# Mutations at a nanobody interface with a FeoA-like protein

The binder covers a mixed surface on its target, a ferrous iron transporter FeoA-like domain-containing protein. Strands and adjoining loops present hydrophobic side chains among glutamates, and next to them lies a largely nonpolar helical patch. The binder is a nanobody of 118 residues, numbered sequentially rather than by an antibody scheme. All complexes described here are modeled, and the binding outcomes are predictions drawn from them, not measurements.

Target sequence: MTLDLAVRGQKIEVVKIPDANIRAQAIRLGIYEGAQLICSEKLPAGPIILQNRMQEIAIGRNLAKKISIKAV

Starting binder sequence: ELQLVESGGGLVQAGGSLTVSCAASGFTLGNYLMHWSRQAPGKERELVATIDSGGSIYYADTVKGRFTISRDNAKNTLYLQMNSLKPEDTAMYYCARIGYLGKGPSYWGQGTQVTVSG

Predicted complex (target, then binder):
């Protein structure tokens, strides 16, 4: 499934981040293929917020549709 | 230099009200995705309320109808008004500017403690 379909509170594992530039930037935030993260919030018509220990980052819906995940 | 400074926390009795503030410097608060989160001892951080640059507002189900997020762009300050407080609302409350992946990091304040007794 894709990240835009995650629900609030769901623990997910990142499967694929297809854009190499985004993938490189995401690694510095602990977001990489195989990483486990929590969807801490999903704003209506807005971004997905992912939580990694003490970090939270917003991911726009267009980008979230391109990121493959699986439920953990 | 970018700073977020929370204030206004304290001890309040159950059923009471309290407003916490977050003064921002180094950026224009109204241009960004801002939120309040909270962390109680031994618990994961919980999103409480969010306001985006367009003024769209979201509340967690646990606080909806009791808490109000707002901002004063002239004072560059974010507010969280908390009414009908419960002991379960006891936590350190954090203000944050939430970054988007690919555009920049998130920034956090140091937090202000809210303790609800009762």
């Amino acid at each position: 499934m894709t990240l835009d379909l995650a629900v609030r509170g769901q623990k997910i594992e990142v499967v694929k981040i297809p854009d190499a530039n985004i993938r490189a930037q995401a690694i510095r935030l602990g977001i990489y293929e195989g990483a486990q993260l929590i969807c801490s919030e999903k704003l209506p018509a807005g971004p997905i917020i992912l939580q990694n220990r003490m970090q939270e980052i917003a991911i726009g819906r267009n980008l979230a549709k391109k990121i493959s995940i699986k439920a953990v | 230099e970018l700073q977020l400074v929370e204030s206004g926390g304290g001890l309040v009795q159950a059923g009471g009200s309290l407003t916490v503030s977050c003064a921002a410097s180094g950026f224009t608060l109204g241009n960004y995705l801002m939120h309040w989160s909270r962390q109680a001892p031994g618990k994961e951080r919980e999103l409480v309320a969010t306001i985006d640059s367009g003024g769209s507002i979201y509340y967690a189900d646990t606080v909806k109808g009791r808490f109000t997020i707002s901002r004063d762009n002239a004072k560059n300050t974010l507010y969280l008004q908390m009414n009908s407080l419960k002991p379960e609302d006891t936590a350190m409350y954090y203000c944050a500017r939430i970054g988007y992946l690919g555009k920049g990091p998130s920034y956090w304040g140091q937090g202000t403690q809210v303790t609800v007794s009762g």

At the start, the binder's CDR3 loop forms backbone hydrogen bonds with target Ala58 and sets its Leu101 against the helical patch, while CDR2 meets target Arg8, Glu41 and Leu43. Below, residues belong to the binder unless identified as the target's. Each step mutates the current lead, the best design so far.

## Step 1: P105I and S106R

P105I with S106R is predicted to be detrimental to binding relative to the starting design. In CDR3, Pro105 grazes target Ile57 and Ser106 hydrogen-bonds to the backbone of target Glu56. The variant has no reliable pose, so disruption of that bond is only a possible cause.

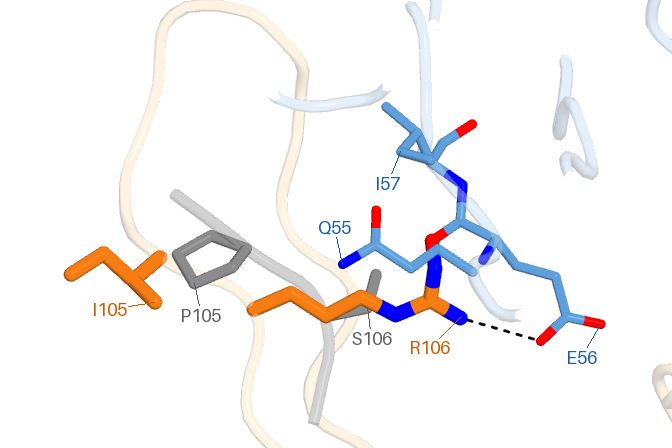
S106R and P105I beside target Gln55, Glu56 and Ile57, with old side chains in gray, new ones in orange and target residues in blue. These views use one predicted model apiece and draw its polar contacts as dashes; the text counts only contacts that most of the models share.

## Step 2: D52N and Y58R

Predicted binding improves with D52N and Y58R, and this CDR2 variant becomes the current lead. Asp52 has no consistent contact, whereas Asn52 rests on target Leu43. Arg58 lies against target Glu41 and Pro44, giving up the tyrosine's hydrogen bonds to target Arg8 and Glu41, while the Tyr59 backbone now bonds to target Arg8. A more positive loop may suit the nearby glutamate, but neither mutation can be credited alone.

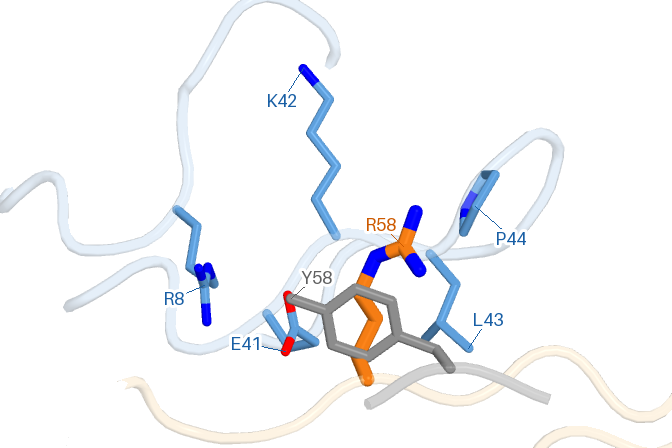
Y58R near target Arg8, Glu41, Leu43 and Pro44.

## Step 3: I98W and P105R

For I98W with P105R, the computed binding outlook is positive, and both are carried forward. Ile98 contacts target Ile57 and Ala58, whereas Trp98 reaches target Leu43 and Ile49 and hydrogen-bonds to target Glu56. Indole plausibly suits this spot by combining a broad nonpolar face with an NH donor. Arg105 only brushes target Ile57, though its contribution is not isolated.

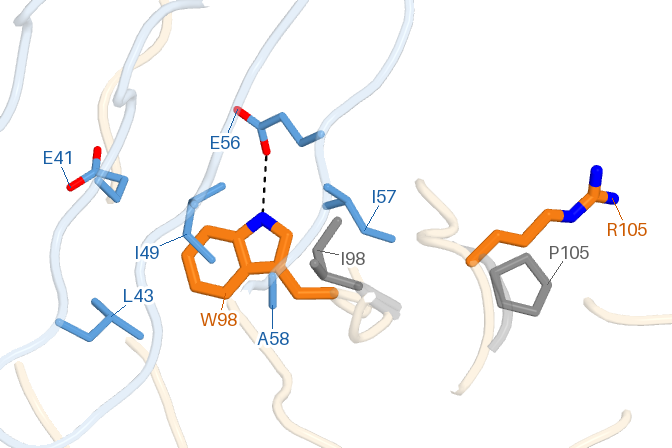
I98W and P105R with target Leu43, Ile49, Glu56 and Ile57.

## Step 4: R58F and G102E

Following R58F and G102E, the complex is expected to be less stable. Phe58 retains the contact with target Pro44 and adds target Leu43, and Glu102 in CDR3 meets target Gln25 more fully than glycine does. However, Tyr100 leaves target Gly60 and Leu101 leaves target Ile22, suggesting that the loop shifts unfavorably.

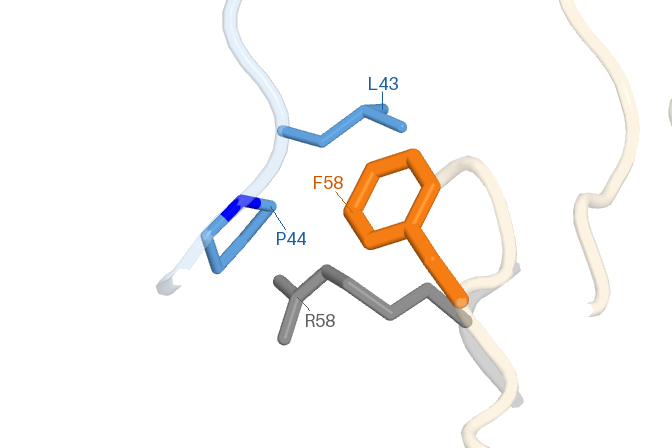
R58F beside target Leu43 and Pro44.

## Step 5: R58H and W98I

R58H with W98I is flagged for a predicted loss of affinity. His58 gains a hydrogen bond to target Glu41, but Ile98 returns to target Ile57 and Ala58, abandoning the tryptophan's contacts. Removing the indole may cost more than the histidine supplies.

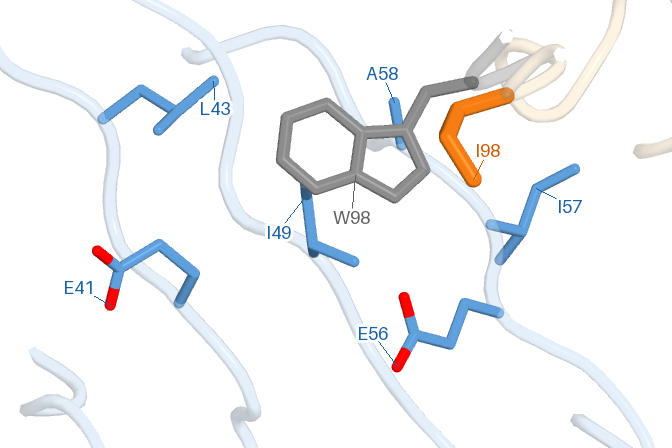
W98I among target Leu43, Ile49, Glu56, Ile57 and Ala58.

## Step 6: G99E and Y100I

For the binder carrying G99E and Y100I, modeled association is strongly disfavored relative to the current lead. In the lead's CDR3, Gly99 pairs backbone to backbone with target Ala58, and Tyr100 covers target Pro47, Ala58 and Gly60. A side chain at 99 might obstruct that pairing, although the variant cannot be placed with confidence.

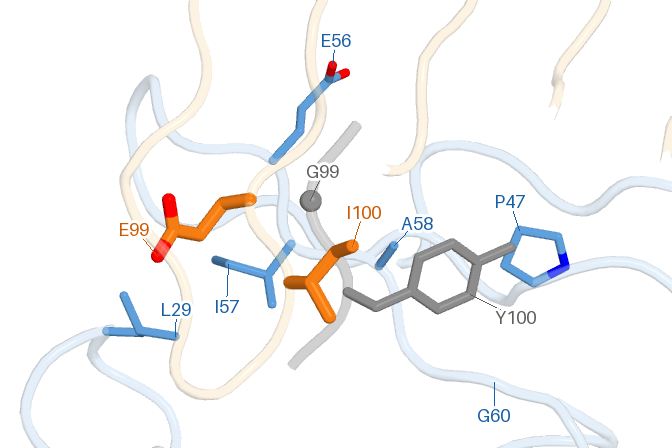
G99E and Y100I near target Pro47, Ala58 and Gly60.

## Step 7: Y100F and S106A

Y100F with S106A is predicted to be highly detrimental to binding. Each mutation removes a hydroxyl, and no dependable pose results. Of the two original residues, only Ser106 hydrogen-bonds to the target, which makes its loss the likelier cause.

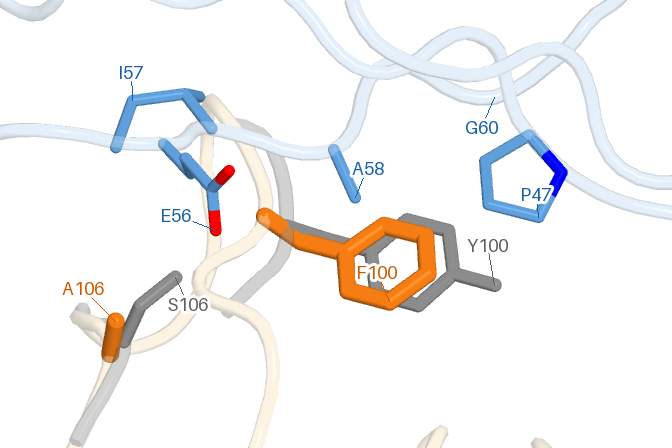
Y100F and S106A with target Pro47, Glu56, Ala58 and Gly60.

## Step 8: L101F

Computed binding worsens with L101F. Leu101 sits against target Ile22, Ala26 and Ile59. Phenylalanine keeps these partners and adds target Gln25, Leu29 and Leu63, while Tyr100 loses target Gly60. The broader contact does not explain the result, though the rigid ring may fit the helical patch less comfortably than leucine.

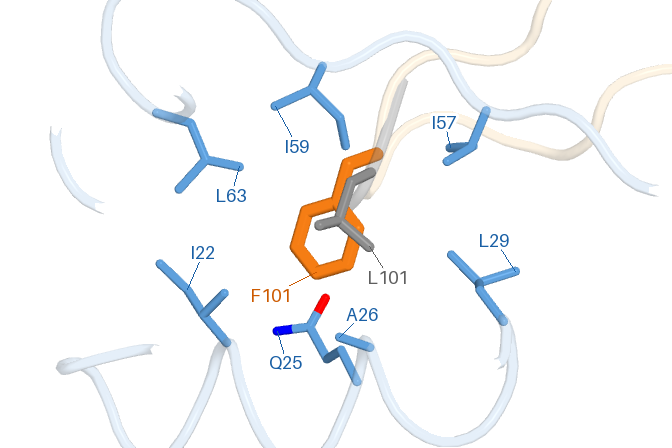
L101F against target Ile22, Gln25, Ala26, Leu29, Ile59 and Leu63.

## Step 9: Y100K and S106N

The predicted binding outlook for Y100K with S106N is strongly negative. Lysine replaces the ring lying on target Pro47, and a bulkier amide replaces the hydroxyl bonded to the backbone of target Glu56. Polarity alone may not suffice at 106, but the pose is uncertain and the two effects cannot be separated.

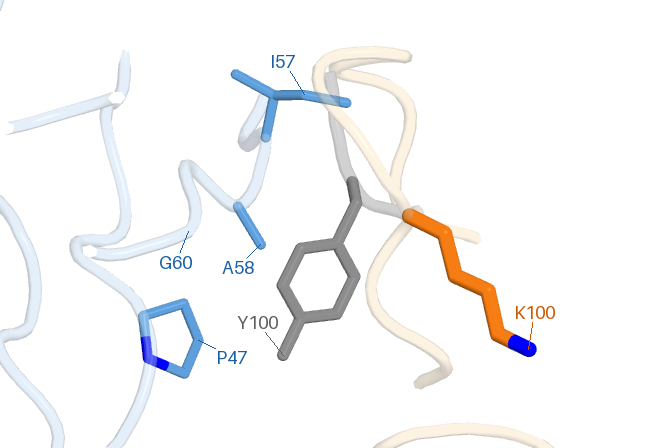
Y100K, laid onto the earlier design's pose, near target Pro47, Ile57, Ala58 and Gly60.

## Step 10: W98Y

After W98Y, the modeled complex is far less stable. This single mutation shows that an aromatic ring is not enough at 98. Tyrosine probably cannot cover target Leu43 and Ile49 while also bonding to target Glu56, though there is no trustworthy pose to confirm this.

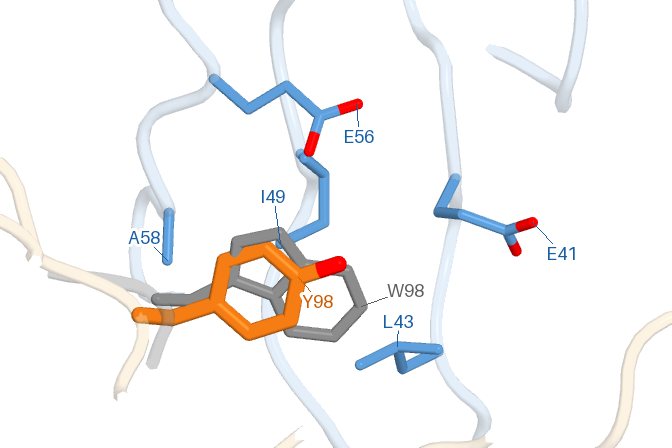
W98Y beside target Leu43, Ile49 and Glu56.

## Step 11: W98I and S106A

W98I with S106A signals a large loss of predicted affinity. Trp98 and Ser106 both hydrogen-bond to target Glu56, and neither replacement side chain can do so. Losing both links may be why the variant finds no convincing placement.

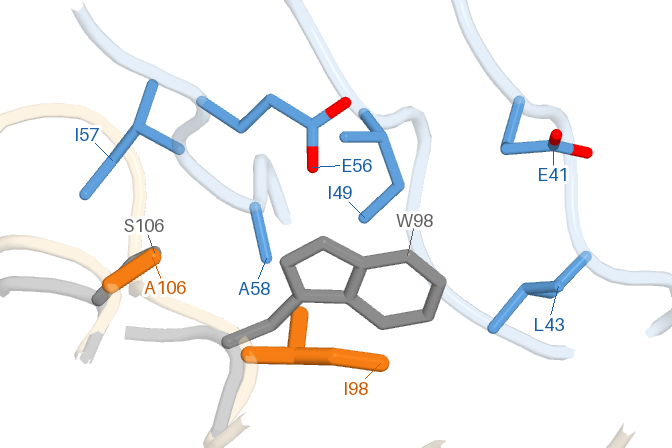
W98I and S106A, superimposed on the earlier design's pose, near target Leu43, Ile49 and Glu56.

## Step 12: R58K and R105Y

With R58K and R105Y, predicted association is about on par with the current lead, which is retained. Lys58 preserves both the arginine's charge and its contact with target Pro44. Tyr105 exchanges a glancing contact with target Ile57 for packing against target Leu29. Both positions appear tolerant, unless opposing effects cancel.

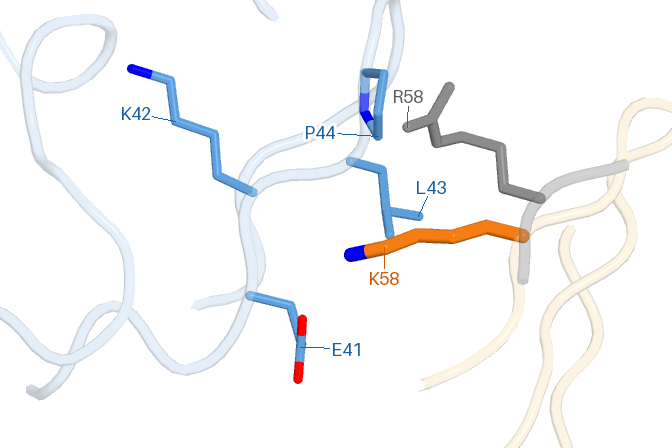
R58K next to target Glu41, Lys42, Leu43 and Pro44.

## Step 13: W98I and G99T

W98I with G99T is expected to be severely detrimental to binding. The indole is removed, and a branched side chain appears where Gly99 approaches the backbone of target Ala58. Either change could unseat CDR3, and the new contacts cannot be reliably assigned.

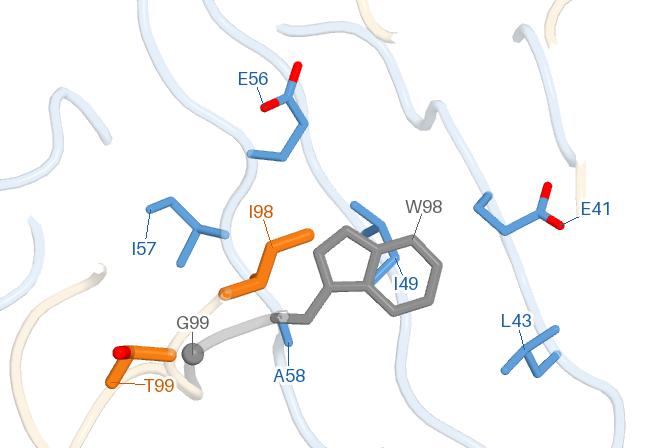
W98I and G99T with target Leu43, Ile49, Glu56 and Ala58.

## Step 14: R58L and L101W

Modeled binding worsens sharply with R58L and L101W. Leu58 touches target Leu43 as well as target Pro44. Trp101 spreads across the helical patch but loses the backbone hydrogen bond to target Ala58. Leu33 in CDR1 also parts from target Leu43 and Pro47, suggesting that excess bulk at 101 pries the binder away from the strands.

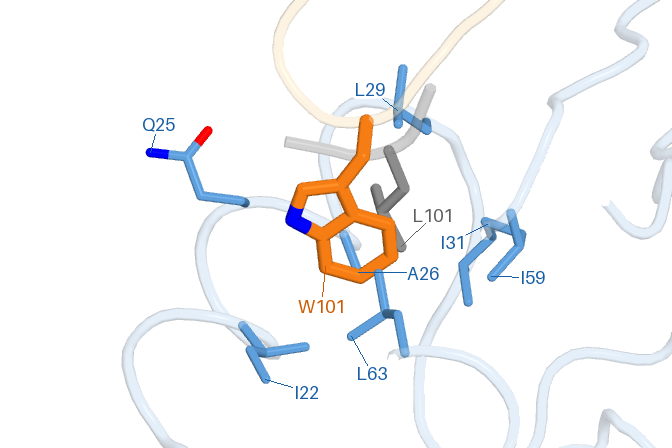
L101W against target Ile22, Gln25, Ala26, Leu29, Ile59 and Leu63.

## Step 15: Y100L and S106A

For Y100L with S106A, the computed outlook for binding is very poor. Leucine keeps position 100 hydrophobic, but alanine cannot reproduce the serine's bond to the backbone of target Glu56, and the pose is unresolved. S106A is shared with steps 7 and 11, which implicates it without isolating it.

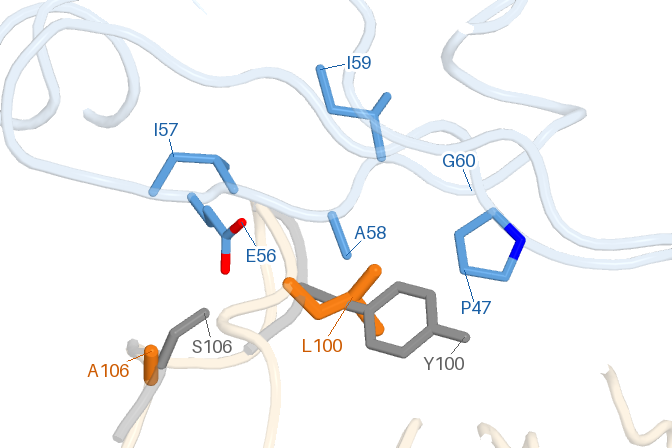
Y100L and S106A near target Pro47, Glu56, Ala58 and Gly60.

## Step 16: S106G

Following S106G, the complex is predicted to be much less stable. Gly106 makes a backbone hydrogen bond to target Gln55 in place of the serine's bond to target Glu56. Trp98 and Gly99 gain contacts with that glutamate, but Tyr100 loses target Pro47 and Gly60. This step isolates the value of serine, which may lie in both its hydroxyl and its more restrained backbone.

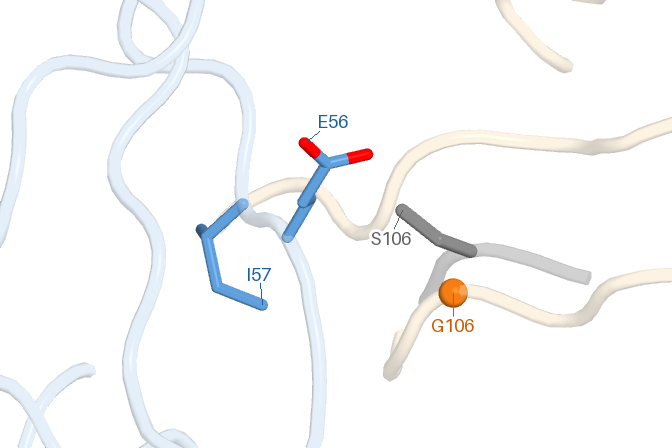
S106G beside target Glu56 and Ile57.

## Step 17: L33Y and Y100E

L33Y with Y100E is flagged for a large predicted affinity gain, and the variant becomes the current lead. Tyr33 meets target Leu43 and Pro47, as leucine does, while Glu100 gives up the tyrosine's packing and merely skims target Leu29, Ile57 and Ala58.

The surrounding interface rearranges. Target Glu56 gains packing from Trp98 and a backbone pairing with Gly99, and Arg58 bonds to the backbone of target Pro44. Leu101 loses target Ile22 and its backbone bond to target Ala58. A broader ring at 33, a reseated CDR3 or both could account for the gain.

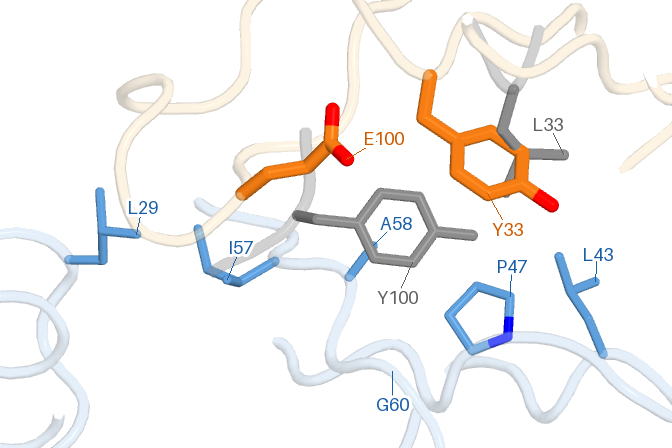
Y100E and L33Y with target Leu29, Leu43, Pro47, Ile57 and Ala58.

## Step 18: E100L and S106L

For the binder carrying E100L and S106L, computed association is heavily disfavored relative to the current lead. Glu100 makes only slight contact in the lead, whereas Ser106 hydrogen-bonds to target Gln55 and Glu56. Leucine at 106 probably disrupts this polar arrangement, although the variant's placement is too uncertain to show it.

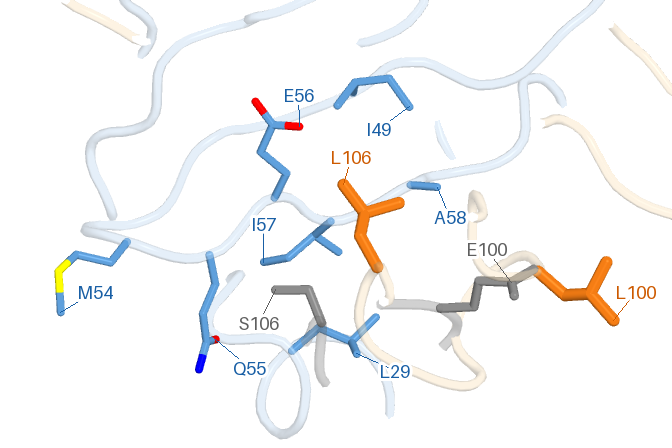
S106L and E100L near target Leu29, Gln55, Glu56, Ile57 and Ala58.

## Step 19: R58Y

R58Y is predicted to be beneficial for binding and is kept. Tyrosine forfeits the arginine's hydrogen bond to the backbone of target Pro44 but lies against both target Leu43 and Pro44, a nonpolar surface that plausibly suits a ring. Because this restores the starting residue, the gain in step 2 may have come from D52N, or the preference at 58 may have changed with later mutations.

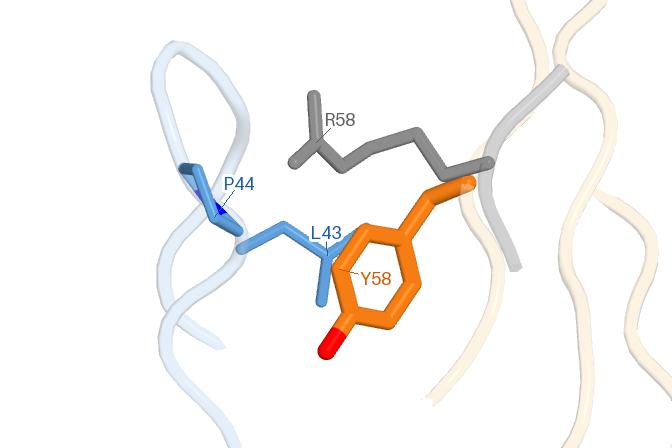
R58Y beside target Leu43 and Pro44.

## The resulting design

The best design is that of step 19, which carries L33Y, D52N, I98W, Y100E and P105R. It is predicted to bind far better than the starting binder, and its interface is modeled with confidence.

Final binder sequence: ELQLVESGGGLVQAGGSLTVSCAASGFTLGNYYMHWSRQAPGKERELVATINSGGSIYYADTVKGRFTISRDNAKNTLYLQMNSLKPEDTAMYYCARWGELGKGRSYWGQGTQVTVSG

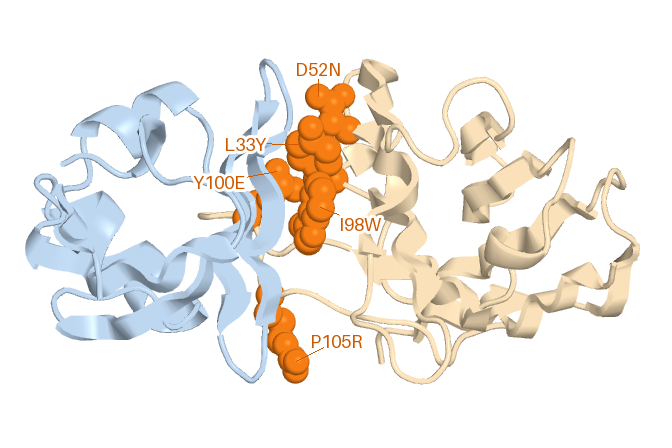
The whole final complex, with the target in pale blue, the binder in pale orange and side chains that differ from the start as orange spheres.

## What the predictions favor

The predictions favor a CDR3 held closely along the target strand from Gln55 to Ala58. Tryptophan at 98 covers target Leu43 and Ile49 while bonding to target Glu56. Glycine at 99 pairs with the backbone of target Glu56 and Ala58, and serine at 106 supplies a small polar anchor at target Gln55 and Glu56. On the helical patch, leucine at 101 is preferred to larger aromatic residues.

Around this core, the best model places Tyr33 on target Pro47 and Tyr58 on target Leu43 and Pro44, supported by framework Leu47 and Trp108 on target Glu41 and Glu56, respectively. Position 100 need not be aromatic, at least alongside Tyr33, and position 105 appears tolerant.

The clearest changes to avoid, each tested alone, are tyrosine at 98, phenylalanine at 101 and glycine at 106. Every paired mutation that replaces Trp98, Gly99, Leu101 or Ser106 also lowers predicted binding, so the predictions favor preserving these four residues even when a substitute touches more of the target.